Editing a nanobody against a DUF3006 protein

The starting design is a nanobody that lies across several strands and neighbouring loops of its target, a DUF3006 domain-containing protein from Alkalibacterium. All three of its binding loops (CDRs) take part. Every structure and binding effect here is computed rather than measured, and may be mistaken.

Target sequence: MYAVLEEIENNLATLVLDTKDTPIIVPVTELPQPYQKGDVFVVEKRDQQWVVVSIDRDEKQKRLNENKSKRERLLKRSRRNESDS

Starting nanobody: QVQLVESGGGLVQPGGSLRLSCAASGFTFSRSHMNWYRQVPGQGLEWVTSILSSGRTFYADSVKGRFTVSRDNPKSTVSLQMNSLKPEDTGVYYCMAILPGDTVERHWGQGTQVTVSS

Structure prediction before any mutation:
């Protein structure tokens, strides 16, 4: 399950689950380093507690590429319509 | 010495409203994350809402659009405005604080009863 690091305050990190708007609070010492806001983590629920398993830099890059591709397609469609008219 | 005291619970008809309050003392309130949980009869303890020290809020799907959490740092209080109440909202509501530090330190209040019934 993926969660995104959205806030770091007072030595605590707030991760937000992809599937729900649910905050997961962990100490920053539990995060694989280096880390920054916007990083994507693999998390698991074990015995009613959330555990950070790993950071997934490839998933973060995949999401960034998908968003860039969607924006580029929208821009190309707009320009093509304009010049074909 | 950490204390959290909930108030504002009571009996209300379906569709009604209540405002819960949680008075905090014994810690640096403005640097804490504040949470509301509820114990619903026949169910376990359920997360309801959170408000971070930054002021950012989160809501369980079951209460989103009906409940509003807020904090007043000068008064060291967190409040829960509950609108459009349903019988399934019946339960004991607990305030919980996550204190700043190198570990996740949690402190719970005693709870306040909310009953939604005709």
């Amino acid at each position: 399950m993926y969660a995104v690091l959205e806030e770091i305050e007072n030595n605590l990190a707030t991760l937000v689950l992809d599937t729900k708007d649910t905050p997961i609070i962990v100490p920053v010492t539990e995060l694989p380093q280096p880390y920054q806001k916007g990083d994507v983590f693999v998390v698991e629920k074990r015995d009613q507690q959330w555990v950070v398993v790993s950071i997934d830099r490839d998933e973060k890059q995949k999401r960034l590429n998908e968003n860039k591709s969607k924006r580029e397609r929208l821009l190309k469609r707009s320009r093509r319509n304009e010049s074909d008219s | 010495q950490v204390q959290l005291v909930e108030s504002g619970g009571g009996l209300v008809q379906p569709g009604g409203s209540l405002r819960l309050s949680c008075a905090a003392s014994g810690f640096t309130f403005s640097r804490s994350h504040m949470n509301w949980y509820r114990q619903v009869p026949g169910q376990g303890l359920e997360w309801v809402t959170s408000i971070l020290s930054s002021g950012r809020t989160f809501y369980a799907d079951s209460v989103k659009g009906r409940f509003t959490v807020s904090r007043d740092n000068p008064k060291s209080t967190v409040s829960l405005q509950m609108n459009s109440l349903k019988p399934e909202d019946t339960g004991v509501y607990y305030c919980m604080a996550i204190l700043p530090g190198d570990t996740v330190e949690r402190h719970w209040g005693q709870g306040t009863q909310v009953t939604v019934s005709s």

Numbering runs sequentially along each chain, without an antibody scheme. The target residues discussed lie between 6 and 27, and the nanobody's start at 31.

One side of the site is acidic. There the nanobody's R56 forms a salt bridge with target E6, while S54 and S53 hydrogen bond to E7 and E9. Nearby, R31 and D102 hydrogen bond to the target's loop residues N10 and N11. The rest is largely greasier: F58 and framework W47 cover target P23, and H33, I98 and V104 gather around target I25. Each trial makes replacements in the best design so far, called the parent.

Trial 1 makes G101T and T103I in CDR3. G101 only grazes target N10, N11 and L12, and T103 brushes L12 and P27. The variant ranks worse. T101 just reaches P27, I103 finds no lasting partner, and R31 loses its backbone hydrogen bond to N10. Branched side chains may reshape the loop while adding little contact.

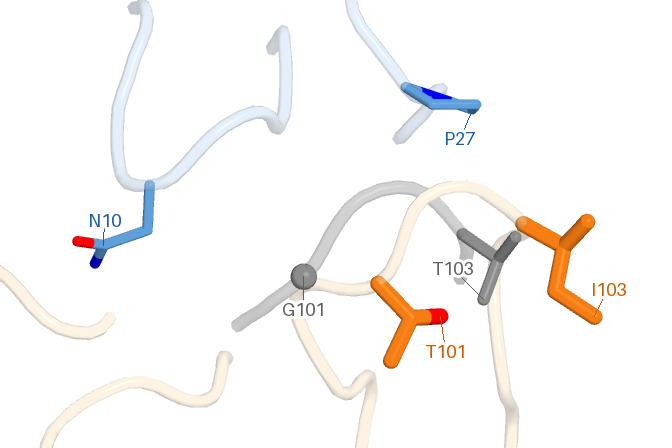
G101T and T103I near target N10 and P27, with old side chains in gray, new ones in orange and target residues in blue. Only one of the repeated predictions is pictured each time, with dashes for its possible hydrogen bonds; some don't hold up in repeat predictions, and the text doesn't count them.

Trial 2 pairs G101T with D102Y, replacing the aspartate that hydrogen bonds to target N11. Predicted affinity is lower. Both new residues merely skim N11, and that bond is gone. The shared G101T hints that glycine's flexibility matters, but neither trial isolates it.

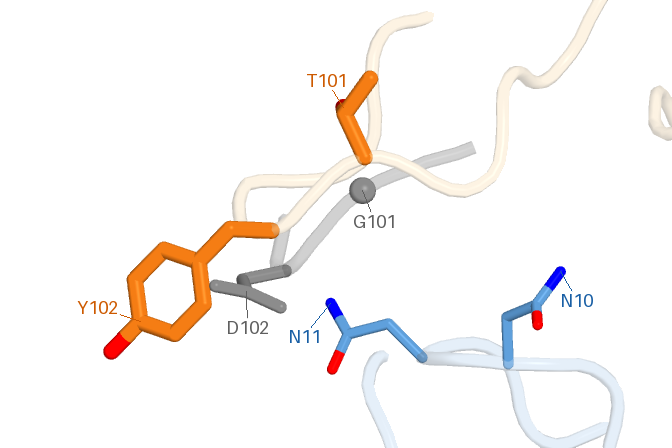
D102Y and G101T beside target N10 and N11.

Trial 3 tries S53F in CDR2, where the serine hydrogen bonds to target E9. It is predicted to diminish binding greatly, and no reliable bound arrangement emerges. Phenylalanine has no hydroxyl to offer the carboxylate and is probably too bulky for this polar spot.

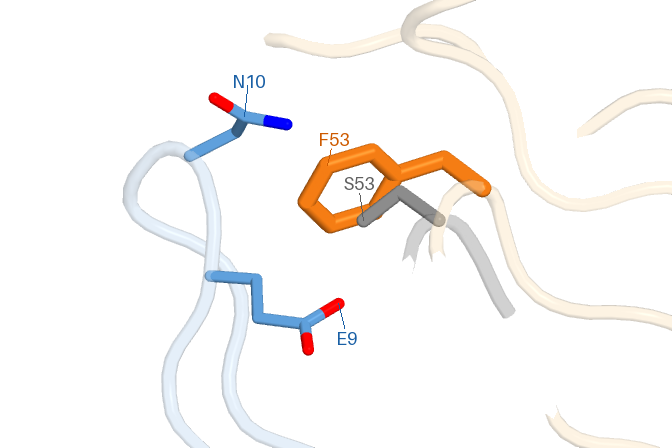
S53F beside target E9 and N10.

Trial 4 combines F58Y in CDR2 with P100L in CDR3. F58 rests against target V16, D21 and P23, and P100 against N10. The pair ranks better and becomes the parent. Y58 lies on T14, V16 and P23 and adds a hydrogen bond to E6, while L100 settles against N11 and L12. Tyrosine plausibly suits a spot where nonpolar surface meets an acid, and leucine reaches further than proline, though their contributions cannot be separated. The gain comes despite the loss of the hydrogen bonds from S54 to E7 and from D102 to N11.

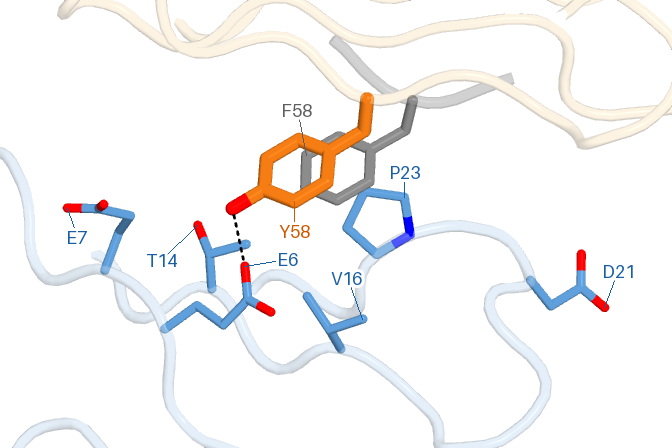
F58Y among target E6, E7, T14, V16, D21 and P23.

Trial 5 makes H33L in CDR1 and L52N in CDR2. In the parent, H33 touches target E9 and I25, and L52 lies against E7, E9 and T14. This variant ranks far worse and cannot be placed on the target with confidence. Losing a ring at one position and a greasy side chain at the other may undo the packing in the middle of the site.

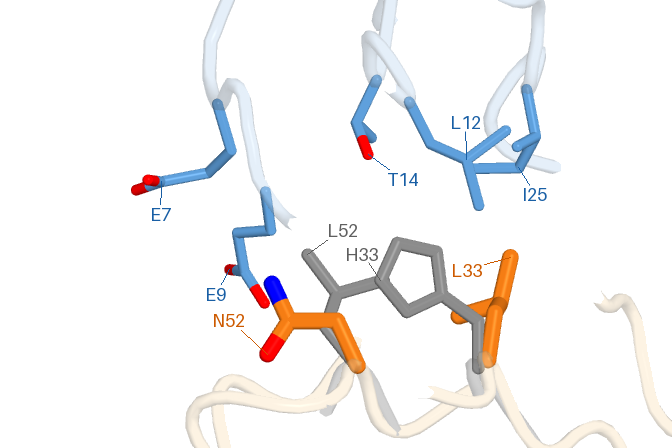
H33L and L52N, overlaid on the parent's pose, with target E7, E9, L12, T14 and I25.

Trial 6 is R56Y, at the CDR2 arginine that now forms salt bridges with target E6 and E7. The replacement is predicted to be very harmful, leaving no dependable model of the complex. A neutral tyrosine cannot balance these acids, so lost charge pairing is the likely cause.

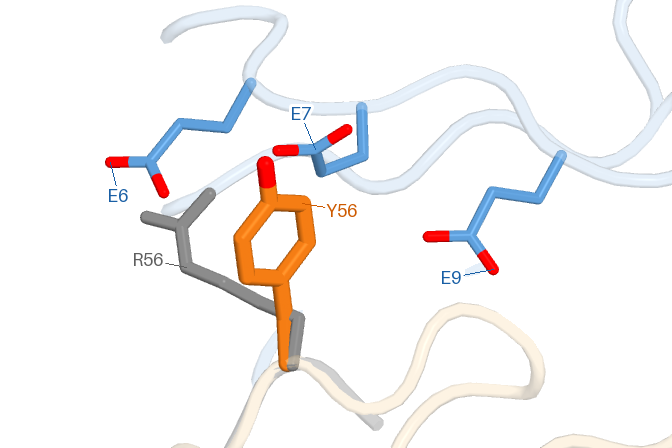
R56Y, overlaid on the parent's pose, with target E6, E7 and E9.

Trial 7 makes L52Q alone, changing the leucine that covers target E7, E9 and T14. Predicted affinity is much lower, and the binding position becomes uncertain. Although those target residues are polar, their side chains also expose carbon atoms, and leucine probably fits against these better than glutamine does.

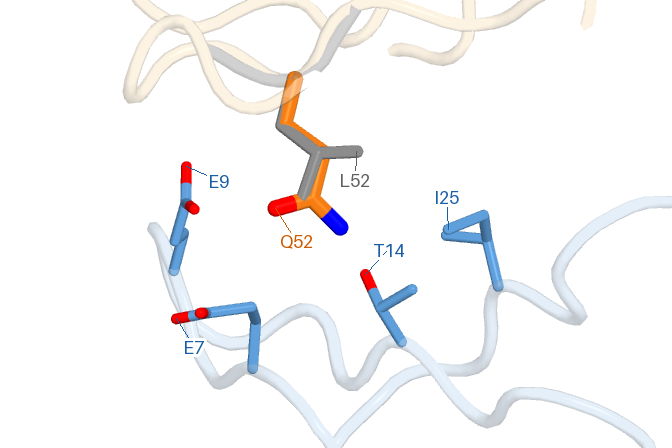
L52Q, overlaid on the parent's pose, with target E7, E9, T14 and I25.

Trial 8 tries H33F at the histidine between target E9 and I25. This is predicted to boost binding and is carried forward. F33 keeps both partners and also reaches L12, although L52 slips off T14. A larger, less polar ring seems to fit the hydrophobic surface of L12 and I25. Leucine here accompanies a steep drop in trial 5, so shape may matter too, but L52N clouds that comparison.

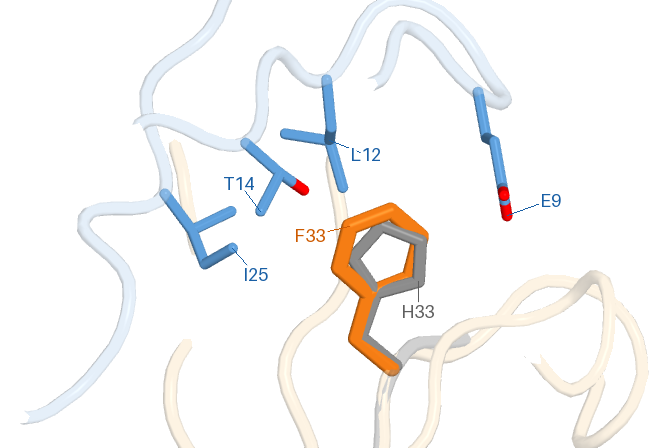
H33F among target E9, L12, T14 and I25.

Trial 9 makes L100I and R106E in CDR3. In the current parent, L100 contacts target N11, L12 and P27, and R106 hydrogen bonds to the backbone of I25. The result ranks far worse, with no trustworthy pose. Glutamate cannot donate arginine's hydrogen bond and brings negative charge toward an acidic target. Isoleucine's earlier branch point could also fit poorly.

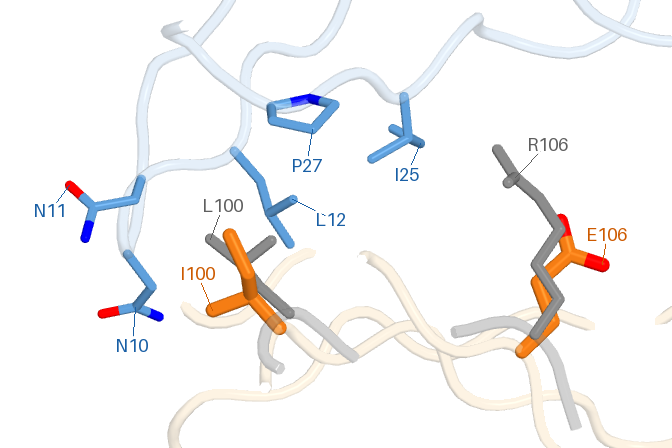
L100I and R106E with target N10, N11, L12, I25 and P27.

Trial 10 introduces S53Y and I98Y. S53 now hydrogen bonds to target E9 and N10, while I98 in CDR3 leans on I25. Together they are predicted to diminish binding sharply, and the nanobody has no well-defined placement. Either tyrosine could be too large for the space it inherits.

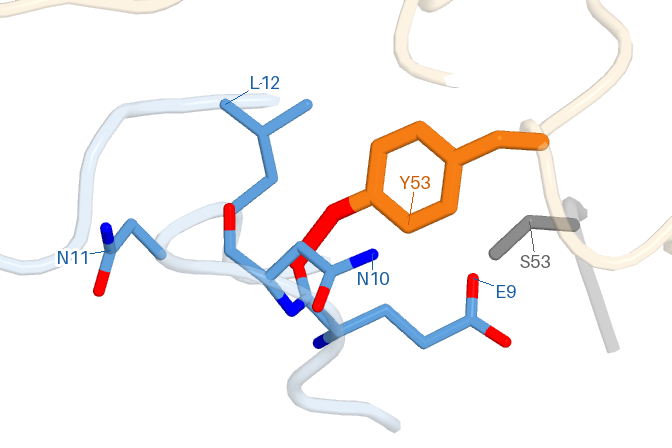
S53Y near target E9, N10, N11 and L12.

Trial 11 tests R106L, changing only the arginine that bonds to the target backbone at I25. It ranks far worse, and no convincing complex forms in the prediction. Since a neutral replacement also fares badly, repulsion is not needed to explain trial 9. Arginine's hydrogen bond, its positive charge or both appear important.

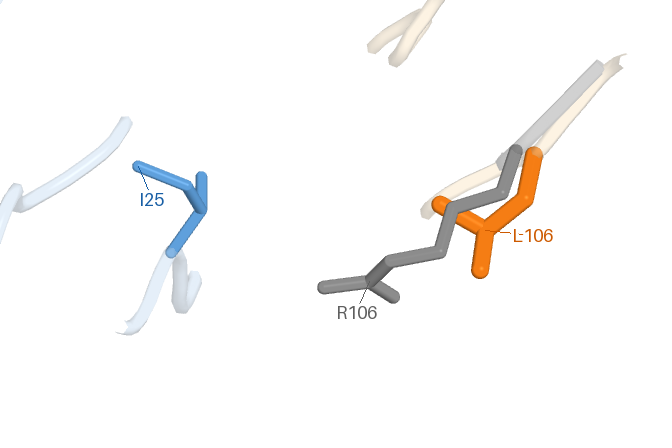
R106L, overlaid on the parent's pose, beside target I25.

Trial 12 combines S53N and Y59F in CDR2. S53 bonds to target E9 and N10, whereas Y59 has no regular contact with the target. Predicted affinity is far lower, and the pose is unresolved. Asparagine can hydrogen bond, so position 53 may need serine's short reach as well as its polarity. An indirect effect of Y59F remains possible.

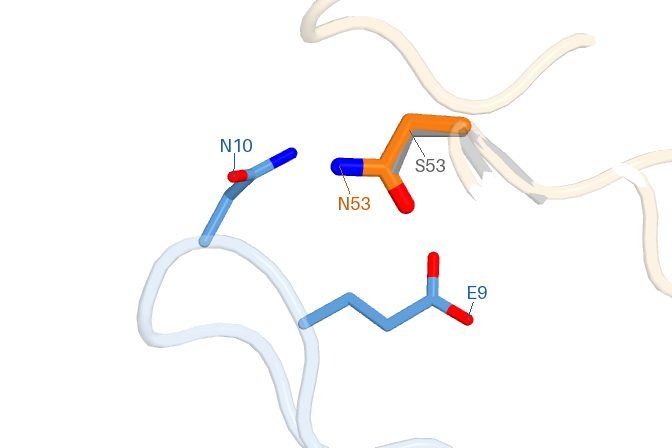
S53N, overlaid on the parent's pose, beside target E9 and N10.

Trial 13 makes R31I in CDR1 and Y58L in CDR2. R31 lies against target N10 and hydrogen bonds to it, and Y58 bonds to E6 while covering T14, V16 and P23. The pair is predicted to be harmful. I31 keeps the packing and the backbone bond to N10 but loses the side-chain bond, and L58 touches only P23. These losses probably outweigh a new hydrogen bond from R56 to the backbone of E6.

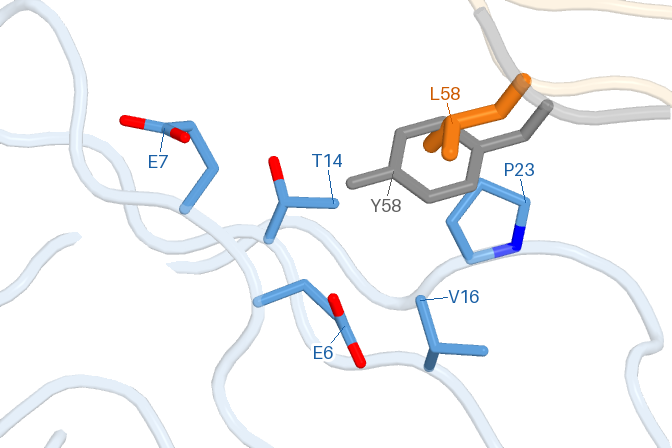
Y58L among target E6, E7, T14, V16 and P23.

Trial 14 replaces two CDR2 serines with S50R and S53E. S50 has only slight contact with target P23, and S53 is the partner of E9 and N10. The variant ranks far worse and has no clear docking position. Glutamate would likely repel E9, and arginine may crowd the interface near P23.

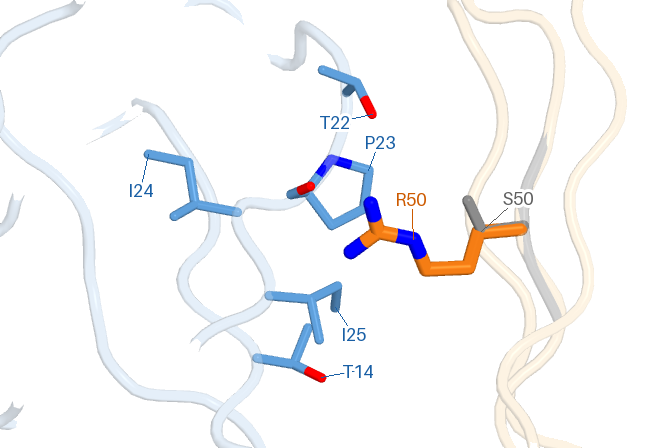
S50R, overlaid on the parent's pose, with target T14, T22, P23, I24 and I25.

Trial 15 is I98F, at the isoleucine resting on target I25. It is predicted to be very harmful. F98 still touches I25, but R106 loses its hydrogen bond to that residue's backbone. The ring may displace its neighbours, costing an interaction that trial 11 suggests is valuable.

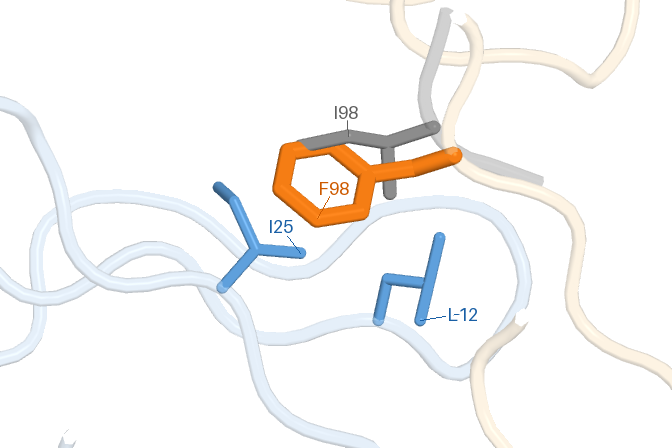
I98F beside target L12 and I25.

Trial 16 pairs S54R in CDR2 with V104I in CDR3. In the parent, S54 makes backbone and side-chain hydrogen bonds to target E9, and V104 touches P27. Predicted affinity is higher, and both replacements are kept. R54 retains the backbone bond and lies along E9, while I104 spreads across L12, I25 and P27. Isoleucine's extra carbon may fill a hydrophobic gap, and arginine may suit the acidic surroundings even without a salt bridge. Either could account for the gain.

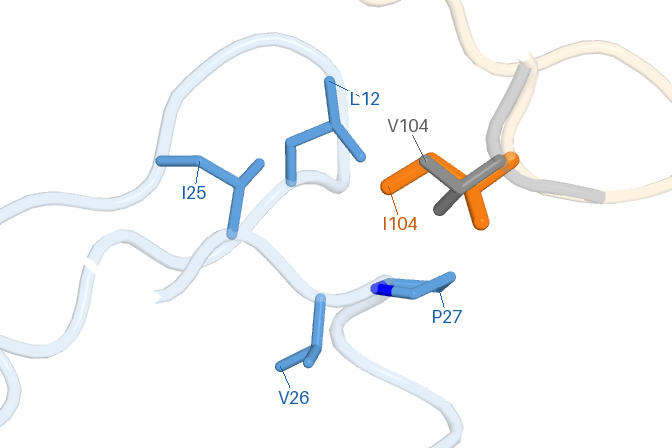
V104I with target L12, I25, V26 and P27.

The best design overall carries H33F, S54R, F58Y, P100L and V104I. It ranks far better than the start, and its interface is predicted with confidence.

Final nanobody: QVQLVESGGGLVQPGGSLRLSCAASGFTFSRSFMNWYRQVPGQGLEWVTSILSRGRTYYADSVKGRFTVSRDNPKSTVSLQMNSLKPEDTGVYYCMAILLGDTIERHWGQGTQVTVSS

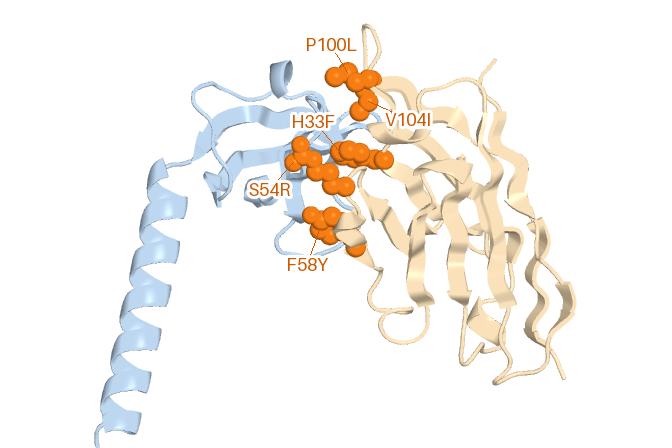
The final complex, with the target in pale blue, the nanobody in pale orange and side chains that differ from the start as orange spheres.

Along the target's acidic edge, the predictions favor arginine at nanobody position 56 to pair with E6 and E7, leucine at 52 to lie against E7 and E9, and a small serine at 53 to hydrogen bond with E9 and N10. Arginines at 31 and 54 also fit there. Tyrosine at 58 links E6 to the surface of T14, V16 and P23, next to W47, although positions 31, 54 and 58 are tested only in paired replacements.

On the target's hydrophobic patch of L12, I25 and P27, they favor modest growth in nonpolar side chains: phenylalanine at 33, which helps by itself, and leucine at 100 and isoleucine at 104, each part of a helpful pair. They also favor keeping isoleucine at 98, and arginine at 106 to reach the backbone of I25.

They argue against removing the arginines at 56 or 106, making 52 polar, enlarging 53 or putting an aromatic ring at 98. A side chain that does much the same job as before and reaches a little further tends to rank better than one that gives up a charge or a close fit.